The target is a protein of the vicinal oxygen chelate (VOC) family. The site addressed here is a largely hydrophobic face of β-strands, bordered by loops and a helix bearing polar and charged residues.

Target sequence: MNLGAFCLSLAVKDIAASRAFYEKLGFEVTGGNQDHNWLVLRNGGHTIGLFQGMFERNMLTFNPGWNQQAEEVNPFTDVREIQRELKASGVELTKEADPATTGPEHITLVDPDGNPVLIDQHR

Starting antibody Fv: VH: QVQLQQWGAGLLKPSETLSLTCAVYGGSFLLLTWSWIRQPPGKGLEWIGEIFGAENPSYNPSLKSRVTMSVDTSKNQFSLKVSSVTAADTAVYFCARTYVFKPGSLVWGKGTTVTVSS VL: QSVLTQPPSASGTPGQRVSISCSGSSSNIGIAAVWWYQQLPGTAPKLLIFDTNQRPSGVPDRFSGSKSGTSASLAISGLRSEDEADYYCAAFDESLSLHVFGTGTKVTVL

In silico complex, binder last:
Amino acid sequence: MNLGAFCLSLAVKDIAASRAFYEKLGFEVTGGNQDHNWLVLRNGGHTIGLFQGMFERNMLTFNPGWNQQAEEVNPFTDVREIQRELKASGVELTKEADPATTGPEHITLVDPDGNPVLIDQHR
Amino acid sequence: QVQLQQWGAGLLKPSETLSLTCAVYGGSFLLLTWSWIRQPPGKGLEWIGEIFGAENPSYNPSLKSRVTMSVDTSKNQFSLKVSSVTAADTAVYFCARTYVFKPGSLVWGKGTTVTVSS
Amino acid sequence: QSVLTQPPSASGTPGQRVSISCSGSSSNIGIAAVWWYQQLPGTAPKLLIFDTNQRPSGVPDRFSGSKSGTSASLAISGLRSEDEADYYCAAFDESLSLHVFGTGTKVTVL
Repeated sequence: MNLGAFCLSLAVKDIAASRAFYEKLGFEVTGGNQDHNWLVLRNGGHTIGLFQGMFERNMLTFNPGWNQQAEEVNPFTDVREIQRELKASGVELTKEADPATTGPEHITLVDPDGNPVLIDQHR
Repeated sequence: QVQLQQWGAGLLKPSETLSLTCAVYGGSFLLLTWSWIRQPPGKGLEWIGEIFGAENPSYNPSLKSRVTMSVDTSKNQFSLKVSSVTAADTAVYFCARTYVFKPGSLVWGKGTTVTVSS
Repeated sequence: QSVLTQPPSASGTPGQRVSISCSGSSSNIGIAAVWWYQQLPGTAPKLLIFDTNQRPSGVPDRFSGSKSGTSASLAISGLRSEDEADYYCAAFDESLSLHVFGTGTKVTVL
């Protein structure tokens, strides 16, 4: 099972303060709209999103078929195969993919502590 | 691959409302930015507006009073309306979509040619 | 008024290096990443450079990007006839709360 790229979505209370904090850690803004309460920041291979008022919890996001630079890699583990392996291991999903489909799709689950996990395939 | 299909009226008279729709086939609908971009004949690209999710669009100030964008997540559709069109609104109109963690990597529609008669 | 200004044209012979400037401000290039798009005639633009200096898969390494202060640059080394196209920079502008395109540069291969 290969989950691909990793990105962390942070639920923040004050996006300007959070931006200033992560810029001190050497992150740079690469996307988003601060007036609309979301930003994407990168430091080397590390990607974080800041989201104010949009999510209740921080979220772990994985992108099957992409490396950390969001470049396509082959071969990769399709999200429907990831789903099948997780279900065989007794993991309950909150949103499932239709196994009869191909291409871009996502699944969602929560860890034992209720942290959201998004597996989000864009190829 | 994610595919964007556009449709809407391509020929308008002055003062009419331009209405275009973009449908998304396949893919995740989470953490997306949607855009409308236009290009007048022989001229450069102009960002009309952008929206994250379905709320709080940002519009180009030169168009803001005449433009409405909306996202219908249940239909996987993204719409543009431009009221009170003139010949200056003649352009190719593109819908575009990007994943928030791959900024600037727009997936473009094929474009819709819109002509406003004089 | 254009927020991001590019020269209207640039030219070179095959094998030469061509550079395209993109002049912005502290509200855009000075604080945010820059993207570059290539547009061949009759087509939608294609992403050429993201995050100021990164190339998507499939973009040749003869394309490179950089920025300094409030200006960005796209360089094309080893110019080829298929590079004849329009090139646009783009960046988020905080004062407009919107992404903006540069004015565009037509590259001609002589």

Binder residues are marked HC (heavy chain) or LC (light chain), and unmarked residues belong to the target. Numbering runs sequentially along each chain and follows no antibody scheme. All structures are computed, and each outcome comes from comparing predicted interfaces rather than from measurement.

Initially, HC CDR-H3 lies across the strands, flanked by CDR-H1 and CDR-H2, while LC CDR-L3 makes polar contacts at the rim. This design is the first baseline, and a variant replaces the baseline only when predicted to bind better.

## Variant 1

With HC leucine 31 to phenylalanine and HC proline 57 to threonine, the variant is predicted to bind about as well as the baseline. In CDR-H1, HC Phe31 keeps the contacts with Phe51 and Phe55 and adds Met59 and Leu118. In CDR-H2, the HC Thr57 backbone hydrogen-bonds to His36. These additions bring no evident net benefit, and neither mutation is kept.

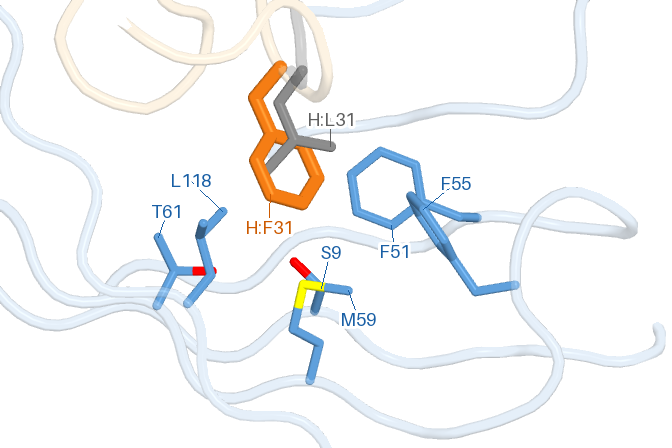
HC leucine 31 to phenylalanine beside Phe51, Phe55, Met59 and Leu118, with the old side chain gray, the new one orange and target residues blue. The close-ups each come from a single predicted structure, whose polar contacts are dashed; the description keeps to bonds found in a majority of the models.

## Variant 2

HC phenylalanine 101 to tyrosine and LC alanine 32 to valine leave the modelled hold on the target tighter. HC Tyr101, in CDR-H3, stays against Cys7, Val40, Thr47, Gly49 and Phe51 and adds hydrogen bonds to Ser9 and the Gly49 backbone. In CDR-L1, LC Val32 reaches Val29, and neighboring LC Ala33 forms a backbone hydrogen bond with that residue. Either change could supply the gain, and both enter the baseline.

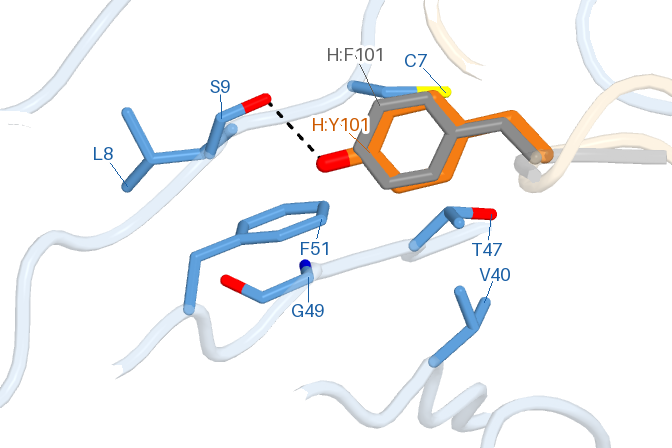
HC phenylalanine 101 to tyrosine among Cys7, Ser9, Val40, Gly49 and Phe51.

## Variant 3

Given HC tyrosine 99 to glycine and HC tyrosine 101 to asparagine, the variant is expected to fall far short of the baseline. HC Gly99 gives up Asn63 and Trp66 and only grazes His122. HC Asn101 abandons the patch around Val40 and Phe51 to bond with Asn63. Removing two CDR-H3 rings probably leaves too much surface uncovered, and the baseline stands.

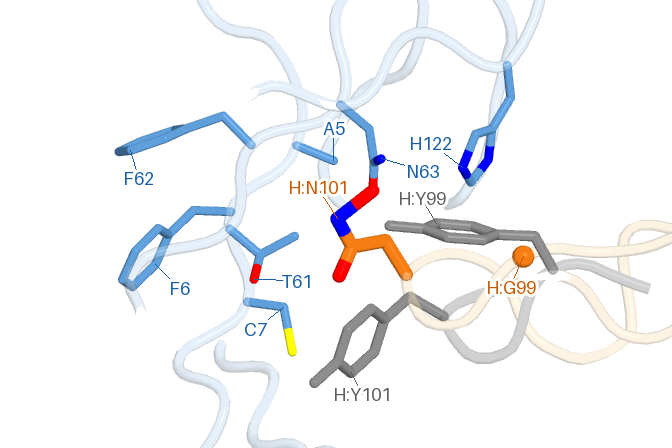
HC tyrosine 99 to glycine and HC tyrosine 101 to asparagine near Cys7, Asn63 and His122.

## Variant 4

For HC tyrosine 99 to phenylalanine with LC alanine 33 to valine, predicted binding deteriorates sharply. HC Phe99 retains the ring contacts but cannot hydrogen-bond to Asn63. LC Val33 loses the backbone bond to Val29 and most contact with Glu28 and Thr30. A branched side chain may fit poorly so close to this strand, although the missing hydroxyl could also contribute. Both mutations are dropped.

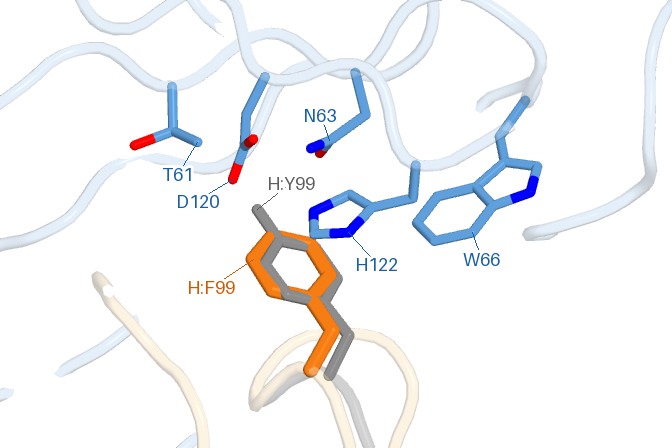
HC tyrosine 99 to phenylalanine near Asn63, Trp66 and His122.

## Variant 5

In this binder, HC serine 28 to glutamate, HC valine 100 to isoleucine and LC alanine 33 to serine together reduce computed binding. HC Glu28, in CDR-H1, places a negative charge near Glu105. LC Ser33 keeps the Val29 backbone bond but no longer rests on Glu28 and Thr30. These plausible costs may outweigh the wider reach of HC Ile100, which adds Val40 and Phe51 to its Trp38 contact. None is retained.

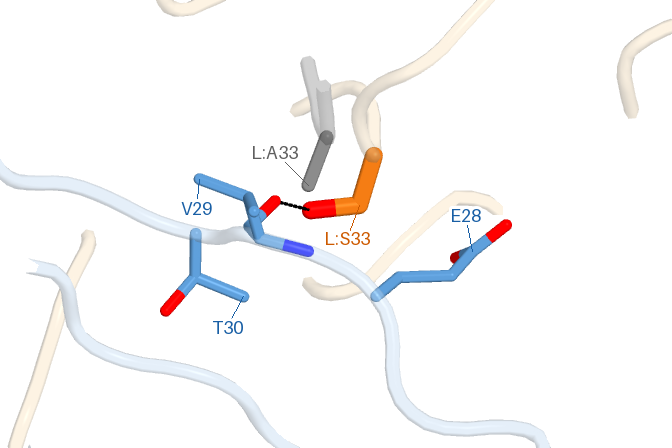
LC alanine 33 to serine beside Glu28, Val29 and Thr30.

## Variant 6

According to the prediction, HC leucine 30 to isoleucine with LC proline 56 to aspartate binds much as the baseline does. HC Ile30 still covers His106 and Leu118 and also meets Asp120, suggesting that either isomer fits. LC Asp56, in CDR-L2, makes no stable contact where proline only brushed Glu71. The baseline is unchanged.

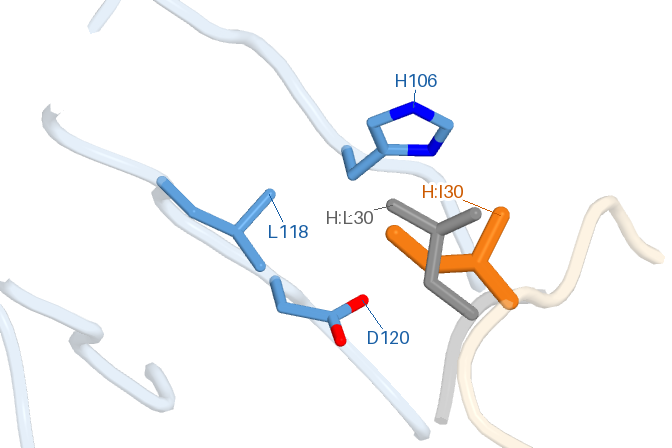
HC leucine 30 to isoleucine beside His106, Leu118 and Asp120.

## Variant 7

HC tyrosine 101 to asparagine and HC proline 103 to tyrosine leave the predicted hold much looser. HC Asn101 keeps Cys7 and again bonds to Asn63, forfeiting Ser9, Val40, Thr47, Gly49 and Phe51. HC Tyr103 retains Thr30 and Gly31 and adds Arg42. Together with variant 3, this suggests that HC position 101 needs a ring, although neither variant isolates it. The pair is discarded.

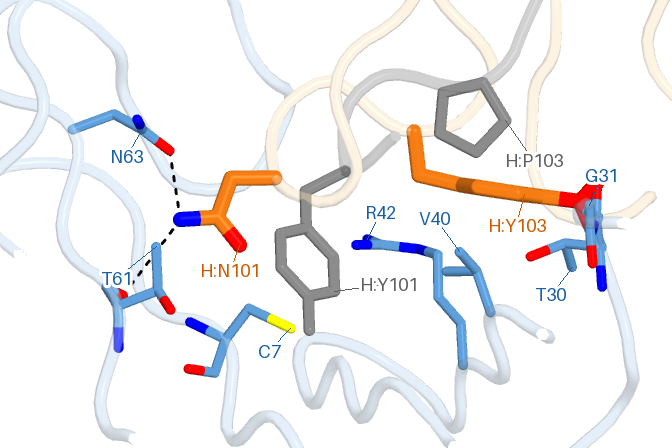
HC tyrosine 101 to asparagine and HC proline 103 to tyrosine near Cys7, Thr30, Arg42 and Asn63.

## Variant 8

Given HC tyrosine 101 to phenylalanine and LC threonine 52 to asparagine, the variant is expected to roughly equal the baseline. HC Phe101 preserves the packing but loses both hydrogen bonds, while LC Asn52, in CDR-L2, gains one to Glu28. The ring may therefore matter more than its hydroxyl, unless the new bond masks a loss. Neither mutation is adopted.

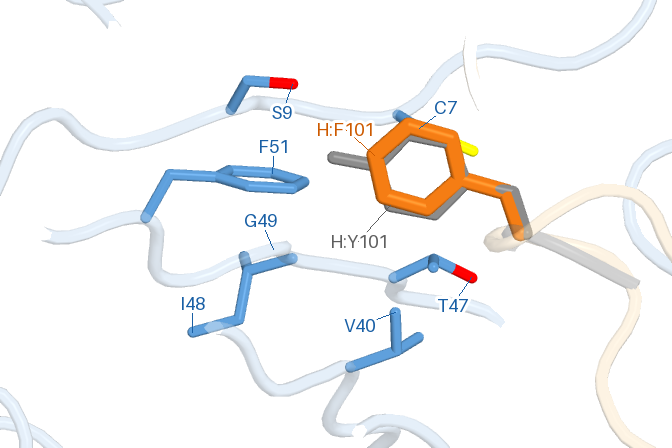
HC tyrosine 101 to phenylalanine among Cys7, Ser9, Val40 and Phe51.

## Variant 9

For HC leucine 31 to phenylalanine, HC valine 100 to isoleucine and LC isoleucine 31 to valine, predicted binding improves. HC Phe31 extends from Phe51 to Met59 and Leu118, and HC Ile100 from Trp38 to Val40 and Phe51. LC Val31 preserves a backbone bond to Arg19. Fuller hydrophobic burial around Phe51 is a likely cause, though each HC mutation appeared earlier in a combination that brought no gain. All three join the baseline.

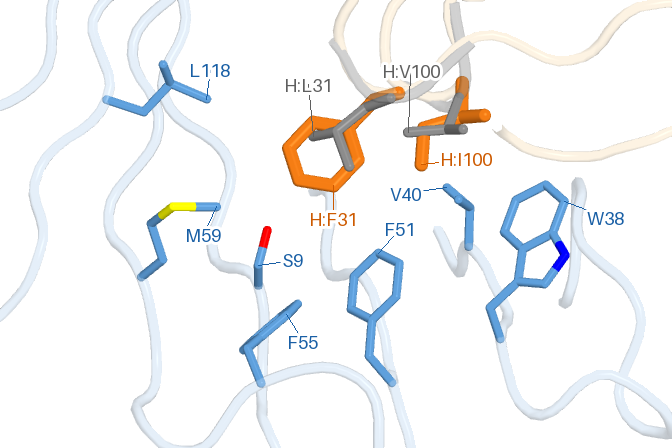
HC leucine 31 to phenylalanine and HC valine 100 to isoleucine around Trp38, Val40, Phe51 and Met59.

## Variant 10

HC lysine 102 to methionine and LC phenylalanine 92 to glutamine together boost modelled binding. Where lysine lay against Trp66 alone, HC Met102 also meets Asn63 and Ala70. LC Gln92, in CDR-L3, largely relinquishes the contact with Asn33. An uncharged, flexible chain beside Trp66 seems the likelier source of the gain, but the effects are not separated. Both mutations are carried forward.

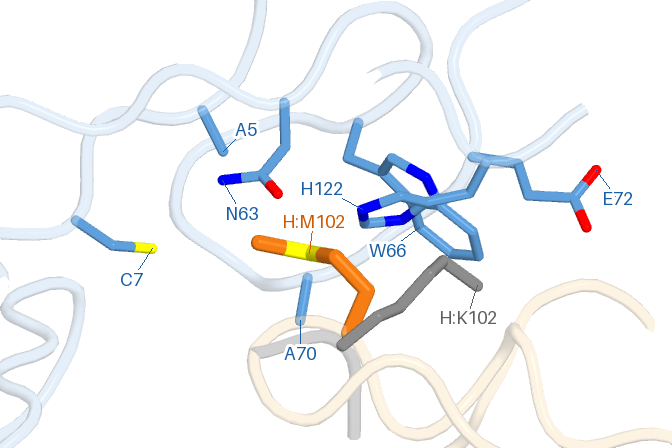
HC lysine 102 to methionine near Asn63, Trp66 and Ala70.

## Variant 11

With HC phenylalanine 52 to tryptophan and LC glutamine 92 to leucine, the variant is predicted to bind far worse than the baseline. HC Trp52, in CDR-H2, contacts Trp38, Phe51 and Met54 as before, and LC Leu92 reaches Gly31. Elsewhere, HC Ser28 loses its packing with Glu105 and its bonds to His106 and Asp120. The larger ring may displace the binder, but the local contacts do not explain the decline. Neither mutation is kept.

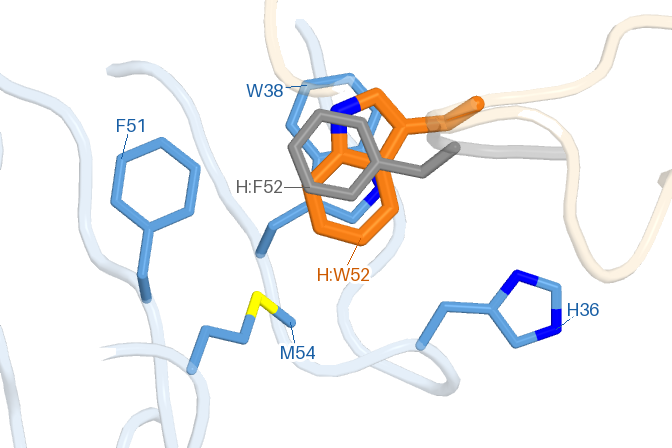
HC phenylalanine 52 to tryptophan beside Trp38, Phe51 and Met54.

## Variant 12

HC leucine 30 to valine, LC threonine 52 to serine and LC serine 97 to glycine leave the computed hold looser. HC Val30 keeps His106 and Leu118 and adds backbone bonds to Asp120 and His122, while LC Ser52 remains marginal to Glu28. LC Gly97 retains the Asn33 backbone bond but has no side chain to engage Asp35, which may account for part of the loss. The baseline stands.

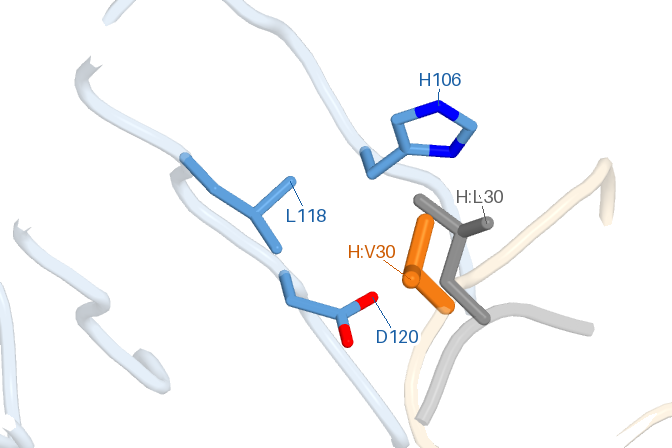
HC leucine 30 to valine beside His106, Leu118 and Asp120.

## Variant 13

Given HC isoleucine 100 to tyrosine and HC methionine 102 to aspartate, binding is expected to fall far below the baseline. HC Tyr100 adds packing with Cys7 and Thr61 and bonds to Ser9 and Thr61. HC Asp102 keeps only Ala70, losing Asn63 and Trp66. A short carboxylate may be costly to bury here, or the tyrosine may crowd the site despite its extra contacts. Both are set aside.

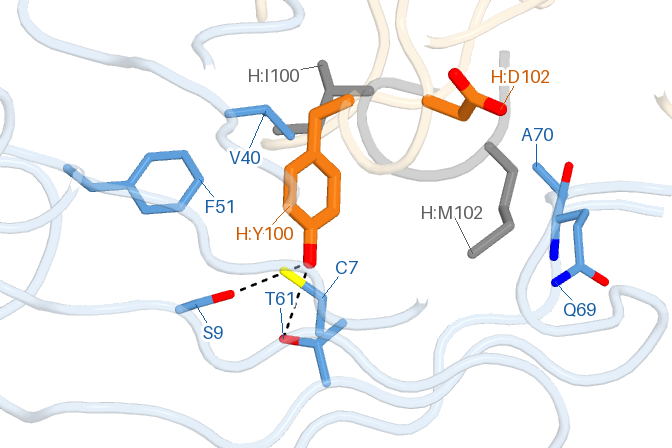
HC isoleucine 100 to tyrosine and HC methionine 102 to aspartate near Ser9, Phe51, Thr61 and Ala70.

## Variant 14

For HC phenylalanine 31 to valine with LC valine 32 to arginine, modelled binding deteriorates greatly. HC Val31 loses Phe51, Phe55, Met59 and Leu118 and meets only Asp120. LC Arg32 still lies against Val29 but brings a positive charge close to Arg19. Lost hydrophobic cover and repulsion could both contribute, and the pair is dropped.

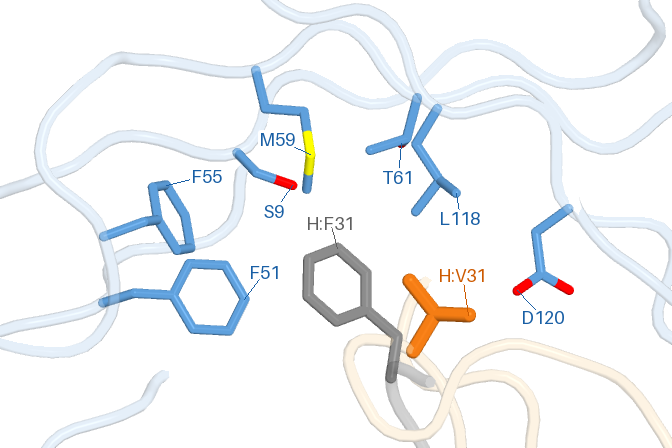
HC phenylalanine 31 to valine near Phe51, Phe55, Met59, Leu118 and Asp120.

## Variant 15

In this binder, HC phenylalanine 52 to leucine and HC tyrosine 99 to asparagine strongly reduce predicted binding. HC Leu52 keeps Trp38 and Met54 but no longer reaches Phe51, while HC Asn99 still touches His122. Unmutated HC Tyr101 loses Ser9, Val40 and Gly49, suggesting that one or both replaced rings help to seat it. The baseline is retained.

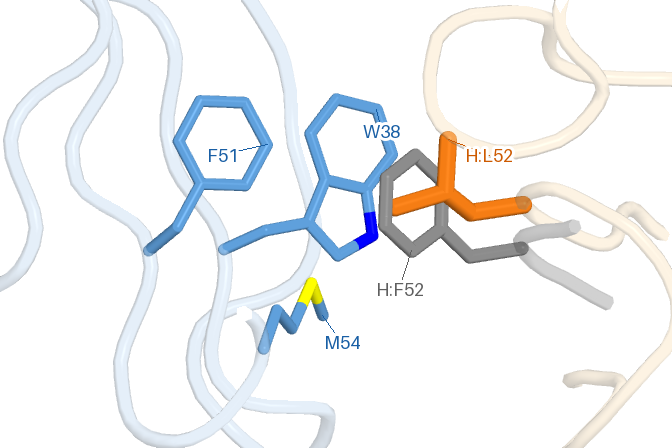
HC phenylalanine 52 to leucine beside Trp38, Phe51 and Met54.

## Variant 16

With HC glutamate 50 to leucine, HC asparagine 56 to leucine and LC glutamine 92 to lysine, the variant binds far worse than the baseline, according to the prediction. HC position 50 has little target contact before or after. HC Leu56 loses the backbone bond and close packing with His36, whereas LC Lys92 gains a bond to the Gly32 backbone. Weaker anchoring of CDR-H2 is a possible cause. None is carried forward.

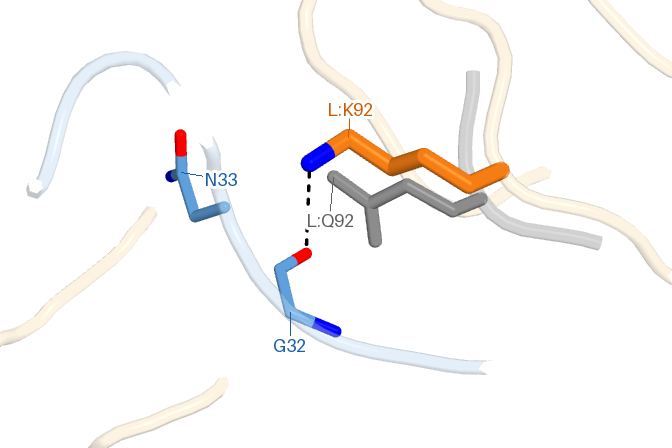
LC glutamine 92 to lysine beside Gly32 and Asn33.

## Variant 17

HC glycine 27 to methionine and HC proline 57 to leucine leave the predicted hold much looser. Neither position has substantial target contact in either form, yet HC Ser28 loses its interactions with Glu105, His106 and Asp120. Glycine and proline both influence backbone geometry, so altered loop shape is a possible explanation. Neither mutation is adopted.

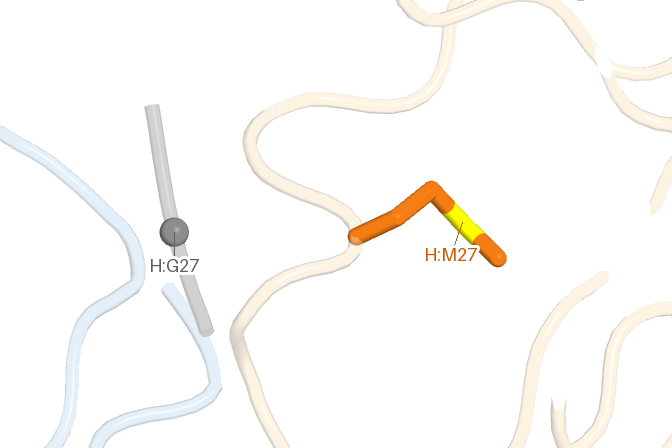
HC glycine 27 to methionine, with the old binder superposed on the new pose and no target residue close enough to draw.

## Resulting design

Variant 10 is the best design overall, with a confidently modelled interface and far better predicted binding than the start. It carries HC Phe31, HC Ile100, HC Tyr101, HC Met102, LC Val31, LC Val32 and LC Gln92.

Final sequence: VH: QVQLQQWGAGLLKPSETLSLTCAVYGGSFLFLTWSWIRQPPGKGLEWIGEIFGAENPSYNPSLKSRVTMSVDTSKNQFSLKVSSVTAADTAVYFCARTYIYMPGSLVWGKGTTVTVSS VL: QSVLTQPPSASGTPGQRVSISCSGSSSNIGVVAVWWYQQLPGTAPKLLIFDTNQRPSGVPDRFSGSKSGTSASLAISGLRSEDEADYYCAAQDESLSLHVFGTGTKVTVL

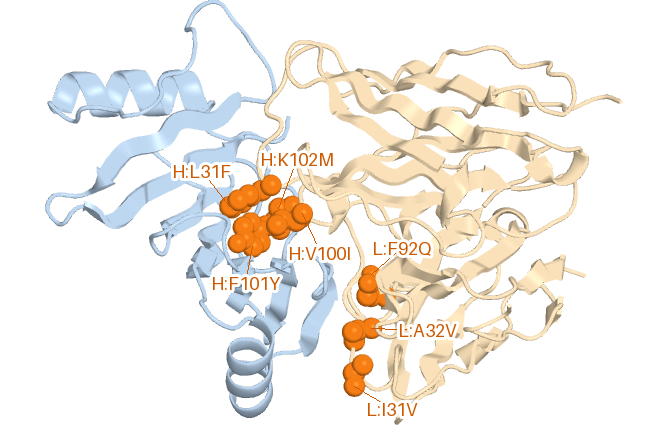
The final complex, with the target pale blue, the binder pale orange and side chains that differ from the start as orange spheres.

Because mutations were made in groups, preferences at single positions remain inferences. The predictions favor close hydrophobic cover of the face around Trp38, Val40 and Phe51: phenylalanine at HC positions 31 and 52, isoleucine at HC position 100, and tyrosine or perhaps phenylalanine at HC position 101. Around this core, they favor HC Tyr99 by His122, uncharged HC Met102 by Trp66, and leucine or isoleucine at HC position 30.

At the rim, they favor compact LC Val32 and LC Ala33 against the Val29 strand, with small polar residues at HC position 28, HC position 56 and LC position 97 to maintain hydrogen bonds. They argue against replacing core rings with smaller residues, enlarging HC position 52 to tryptophan, placing aspartate at HC position 102, bringing like charges near Glu105 or Arg19, and replacing HC Gly27 and HC Pro57 together.